# Fitting a minibinder to a dihydrodipicolinate reductase N-terminal domain

An arginine sits on a loop at the rim of a largely hydrophobic patch. That patch is the site studied here, on a dihydrodipicolinate reductase N-terminal domain-containing protein from a marine sediment metagenome. Every structure and binding outcome below comes from prediction, with nothing measured.

Target sequence: MKRKIKVILWGLGNMGSIIAKELFKKERVEIVGAIARRKEKEGKDLGRLLNFDKELGIRVTNDAKSLFETTETDILLHCTTSFVEQVYHQIKLALEKRINVITIAEEMYNPWIKNQELAEKIDNLAKINNVTVLGTGINPAFSIILS

Starting minibinder, 94 residues: QSEIEKIFDEFLKEMDDVDDENDEEIADIFEKAMRKMLKAYKKLKKKKPKEKKKVMALMIIMLAFVFIEIISSKKAAKKMSKKFNKYTKKLKKQ

The arginine is the target's R28, which initially forms a salt bridge with binder E69. The binder's helix 3 lies across the patch, flanked by helices 1 and 4. Substitutions always refer to the binder, and each variant is compared with the working design, the best so far.

## Helix 3 and the adjoining helix 4

What does K53N+I60V+I61V+I68H do to the starting design?

Prediction: It outperforms the start in silico and becomes the working design. The pose shifts. N53 keeps the target's M15 but releases I18, V60 holds target I19 and I104, and V61 keeps target L23 while leaving I19. H68 retains target I5 and trades I75 for D74. Shorter side chains may let the helix settle, and histidine may suit a partly polar rim, but no substitution can be credited individually.

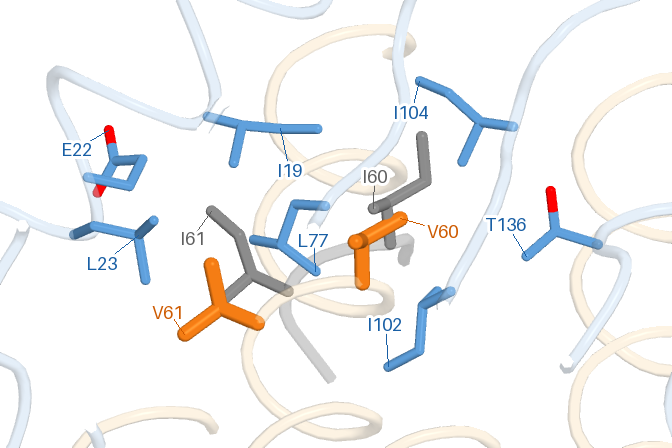
I60V and I61V near target I19, L23 and I104, with old side chains gray, new ones orange and target residues blue. These views use one predicted model apiece and draw its polar contacts as dashes; only those that persist from model to model count as bonds in the text.

How does D9F+V61L+I71L+K74V fare?

Prediction: It underperforms in silico by a wide margin and is dropped. Beforehand, D9 grazes the target's K26, V61 meets L23, I71 meets N100, and K74 rests on I145 and L146. Afterwards the binder cannot be placed reliably, so there are no new contacts to show which substitution is responsible.

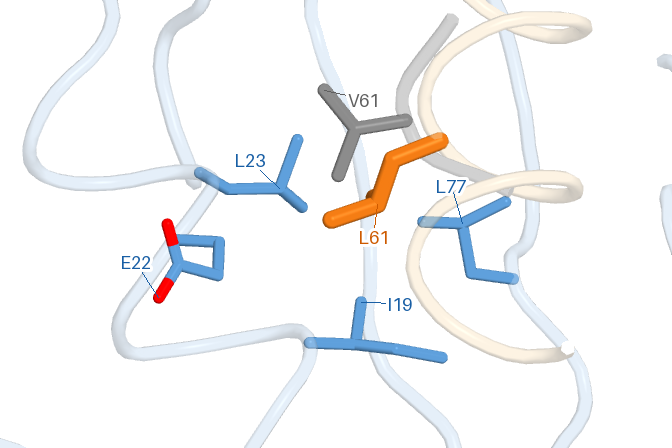
V61L beside target I19, E22, L23 and L77.

Does an aromatic ring, L63F, suit the middle of helix 3?

Prediction: The working design stays, as this variant underperforms in silico. L63 lies against the target's I102 and L134, whereas F63 leaves I102 for L134, T136 and F142. The pose moves and helix 3 gains contacts, but binder K74 loses target L146 and binder F84 loses target T136. The ring may fit only at the expense of helix 4.

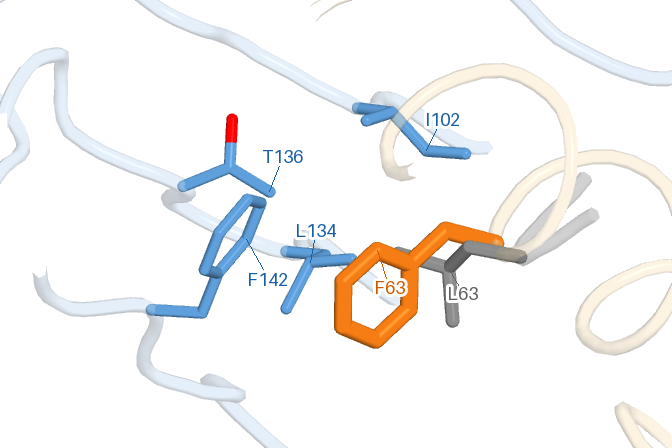
L63F among target I102, L134, T136 and F142.

What about K74Y, on helix 4?

Prediction: Tyrosine underperforms lysine in silico and is not kept. K74 rests against the target's I145 and L146, while Y74 only brushes N130. The binder shifts, and its F84 leaves target T136. A rigid ring probably cannot follow the path of the flexible lysine.

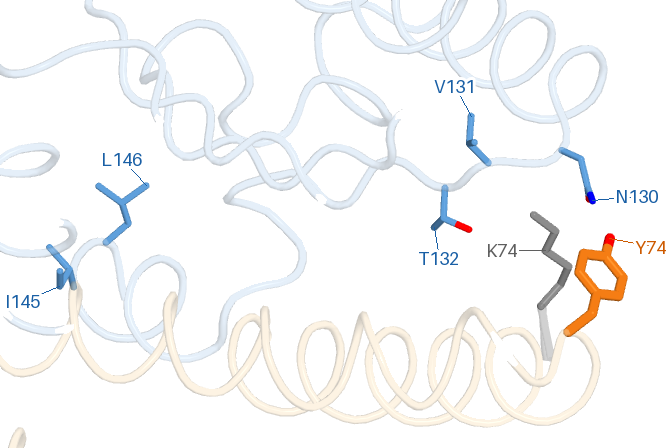
K74Y with target N130, I145 and L146.

What follows from V61I+A64K+K82L+F84Y?

Prediction: In silico the combination underperforms badly, and it is discarded. No trustworthy pose remains in place of the old one, where V61 meets the target's L23, K82 meets P140 and F84 meets T136. A64 lightly touches target I5, I75, L77 and I102, so burying a lysine's charge there is a plausible cause, though it is not tested alone.

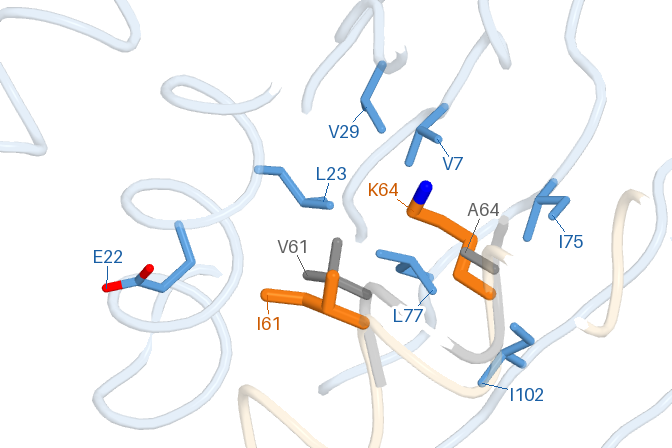
A64K and V61I facing target L23, I75, L77 and I102.

## Helix 4 beside the target's glycine-containing loop

Does N85T change anything?

Prediction: The variant runs about level with the working design in silico and is not adopted. N85 touches the target's I138 and hydrogen-bonds to its backbone, while T85 has no lasting contact. Binder E69 gains a salt bridge to target K2. Either that compensates, or the hydrogen bond is worth little.

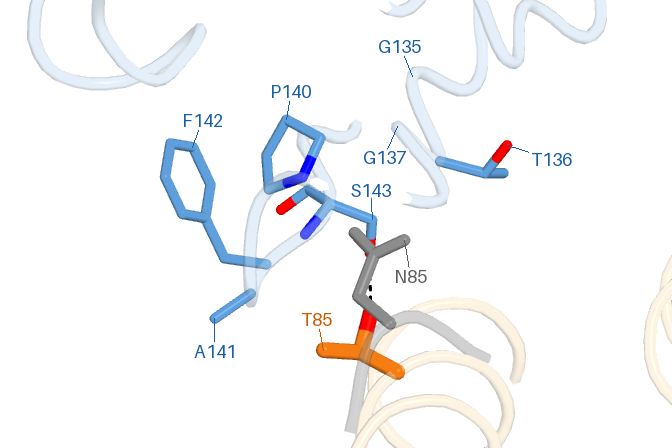
N85T near target G135, T136 and G137.

And N85H, at the same position?

Prediction: It roughly ties in silico, so asparagine stays. H85 gives up the hydrogen bond to the target's I138 and leans on Y109 instead. This suggests that the bond is dispensable.

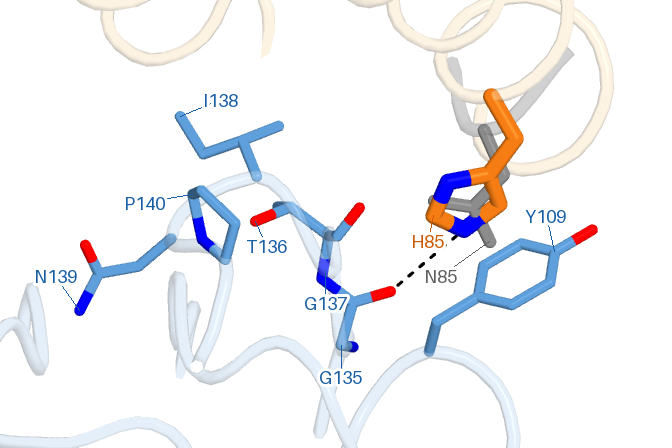
N85H with target Y109 and I138.

## The hydrophobic center

How does the smaller side chain of L63V compare?

Prediction: Valine underperforms in silico and is set aside. It keeps leucine's partners, the target's I102 and L134, and adds F142. Yet the pose moves, and binder K74 and F84 lose target L146 and T136, just as with phenylalanine. Leucine's shape may be what lets both helices sit well together.

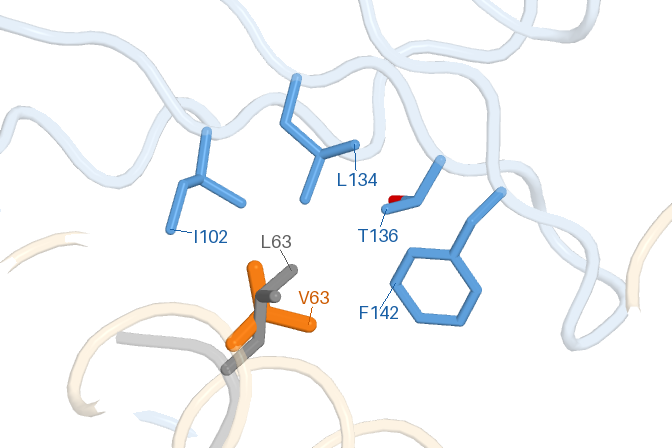
L63V among target I102, L134, T136 and F142.

Next door, what does A64I do?

Prediction: This variant outperforms the working design in silico and replaces it. Alanine only skims the target's I5, I75, L77 and I102, but isoleucine settles against L23 and I102. As the pose adjusts, binder E69 pairs with target K2, while binder L12, D16 and V18 lose contacts with target K26, R28 and K2, respectively. Filling hydrophobic space apparently outweighs those losses at the rim, including a salt bridge.

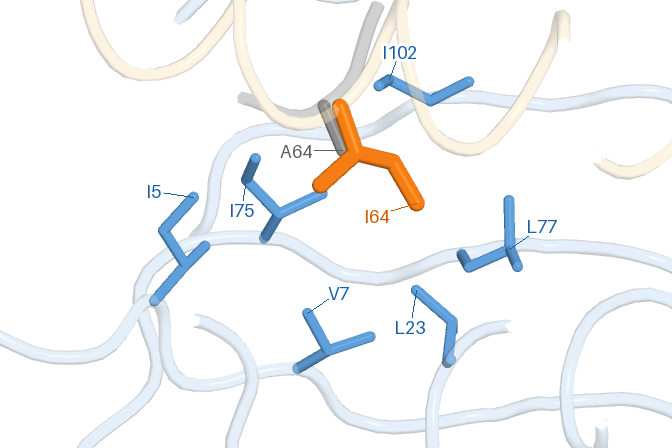
A64I facing target L23, L77 and I102.

## The edges of the interface

Does E5D, on helix 1, matter?

Prediction: It makes no real difference in silico and is left out. Neither side chain holds a steady contact with the target, and the charge is unchanged.

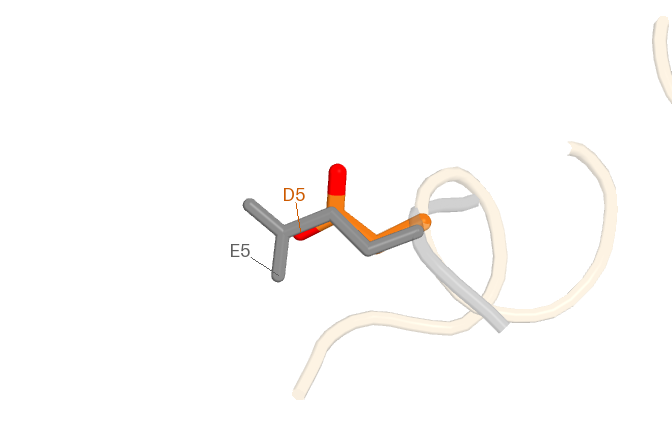
E5D, with no target residue near enough to draw.

What happens when N85D adds a negative charge?

Prediction: The two designs are about even in silico, and N85 remains. In the current pose, asparagine only grazes the target's G135 and T136, and aspartate likewise grazes T136 and G137. Such loose contact probably explains the tolerance.

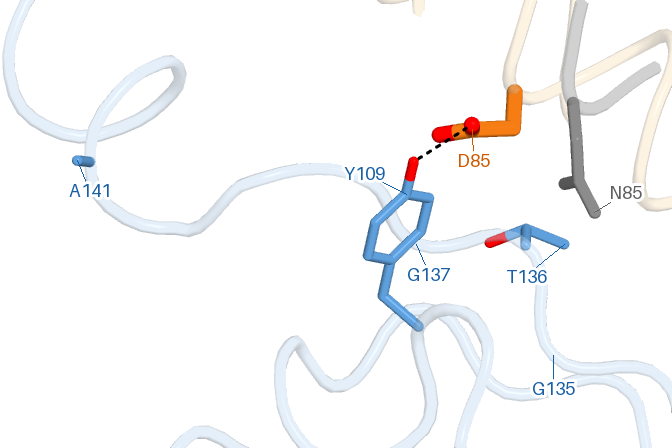
N85D near target G135, T136 and G137.

Where does M15Q+M56L+L58I+N85W land?

Prediction: It roughly matches the working design in silico and is not carried forward. Binder position 15 loses its backbone hydrogen bond to the target's K2. L56 keeps target I138 but exchanges target M15 for P140, I58 stays on target E22, and W85 reaches target P111 and W112. The shifted pose adds contacts elsewhere too, without a net benefit, although opposing effects could be cancelling.

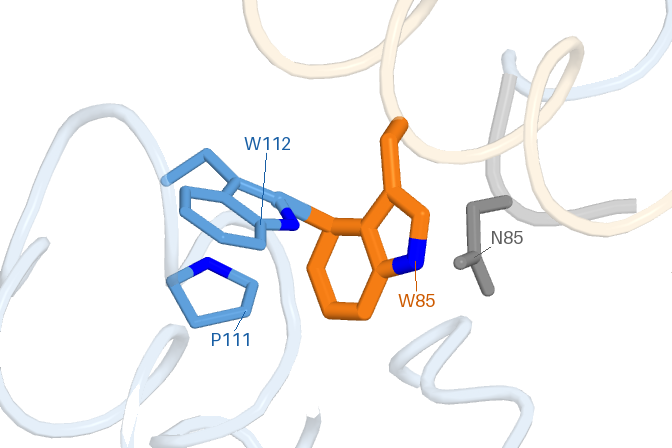
N85W by target P111 and W112, with the old binder laid onto the new pose.

What is the result of V18A+L58Y+K74Y+A77F?

Prediction: The set underperforms in silico and is passed over. Y58 adds a hydrogen bond to the target's E22, and F77 reaches L134 and L146, which alanine does not. Binder positions 18 and 74 have no stable contact before or after. The pose shifts, separating binder A57 from target I18 and binder M15 from target K2. The new contacts may not repay that displacement, but the cause cannot be assigned to one substitution.

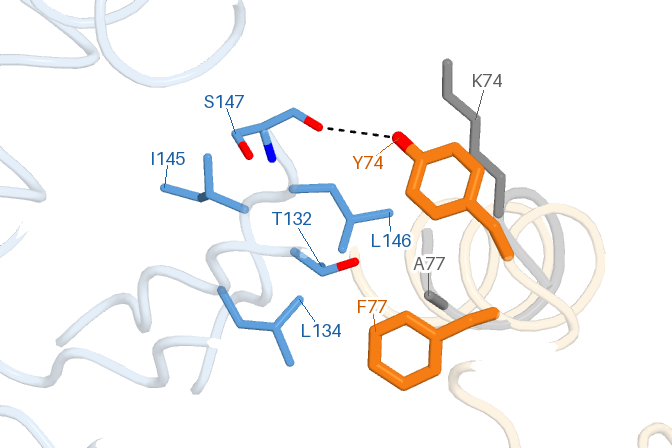
A77F and K74Y near target T132, L134 and L146.

## Helix 3 beside the target's I104 and I102

How does M56F perform?

Prediction: Phenylalanine outperforms methionine in silico, giving a new working design. Both touch the target's M15, but the ring exchanges I138 for I104, and binder I64 now also reaches target L77. A broad, rigid side chain may bridge this hydrophobic surface better than methionine or the leucine tried in combination, neither of which engages I104.

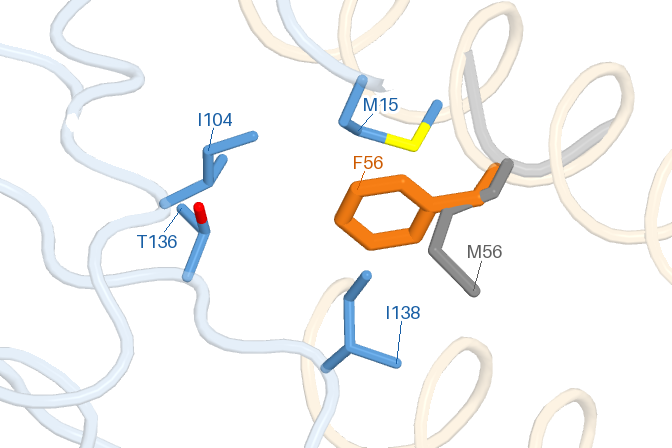
M56F with target M15, I104, T136 and I138.

What does a positive charge, L63R, bring?

Prediction: Arginine underperforms in silico, so leucine is retained. R63 leaves the target's I102, lies along L134 and T136, and hydrogen-bonds to the backbone of G137. With the pose displaced, binder I64 loses target L77, and binder F84 moves from target T136 to F142. The hydrogen bond seems a poor trade for the original hydrophobic fit.

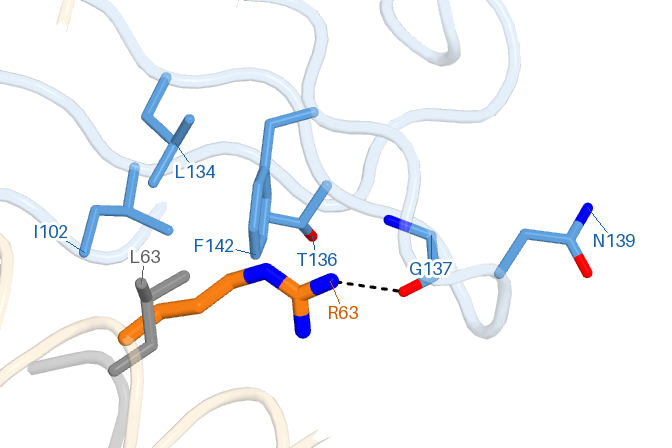
L63R with target I102, L134, T136 and G137.

## What the target wants

The best design carries K53N+M56F+I60V+I61V+A64I+I68H. It outperforms the start in silico by a large margin, with a confidently predicted interface.

Final sequence: QSEIEKIFDEFLKEMDDVDDENDEEIADIFEKAMRKMLKAYKKLKKKKPKEKNKVFALMVVMLIFVFHEIISSKKAAKKMSKKFNKYTKKLKKQ

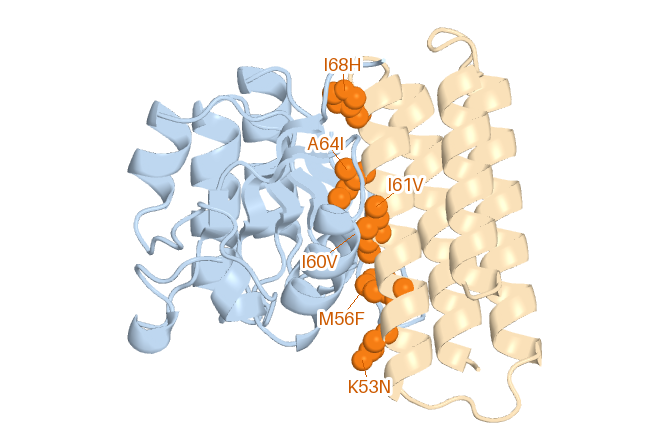
The whole final complex, with the target pale blue, the binder pale orange and side chains that differ from the start as orange spheres.

The predictions favor a well-fitted hydrophobic face on helix 3. The clearest preferences are phenylalanine at 56 against the target's M15 and I104, leucine at 63 against I102, and isoleucine at 64 against L23, L77 and I102. Binder A57, V60 and V61 cover the target's I18, I19 and L23, although the valines are supported only as part of a group. Binder F65 and F67, never varied, extend this face toward target V29 and I75.

At the rim, the favored design keeps polar side chains: H68 by the target's D74, E69 paired with R28, and K74 hydrogen-bonded to T132. Binder positions 5 and 85 appear tolerant of the changes tried.

The predictions argue against a ring, a shorter branch or a positive charge at 63, against tyrosine at 74 and, less certainly, against lysine at 64. They favor filling hydrophobic space while keeping binder F84 on the target's T136, a contact lost with every single substitution that underperforms.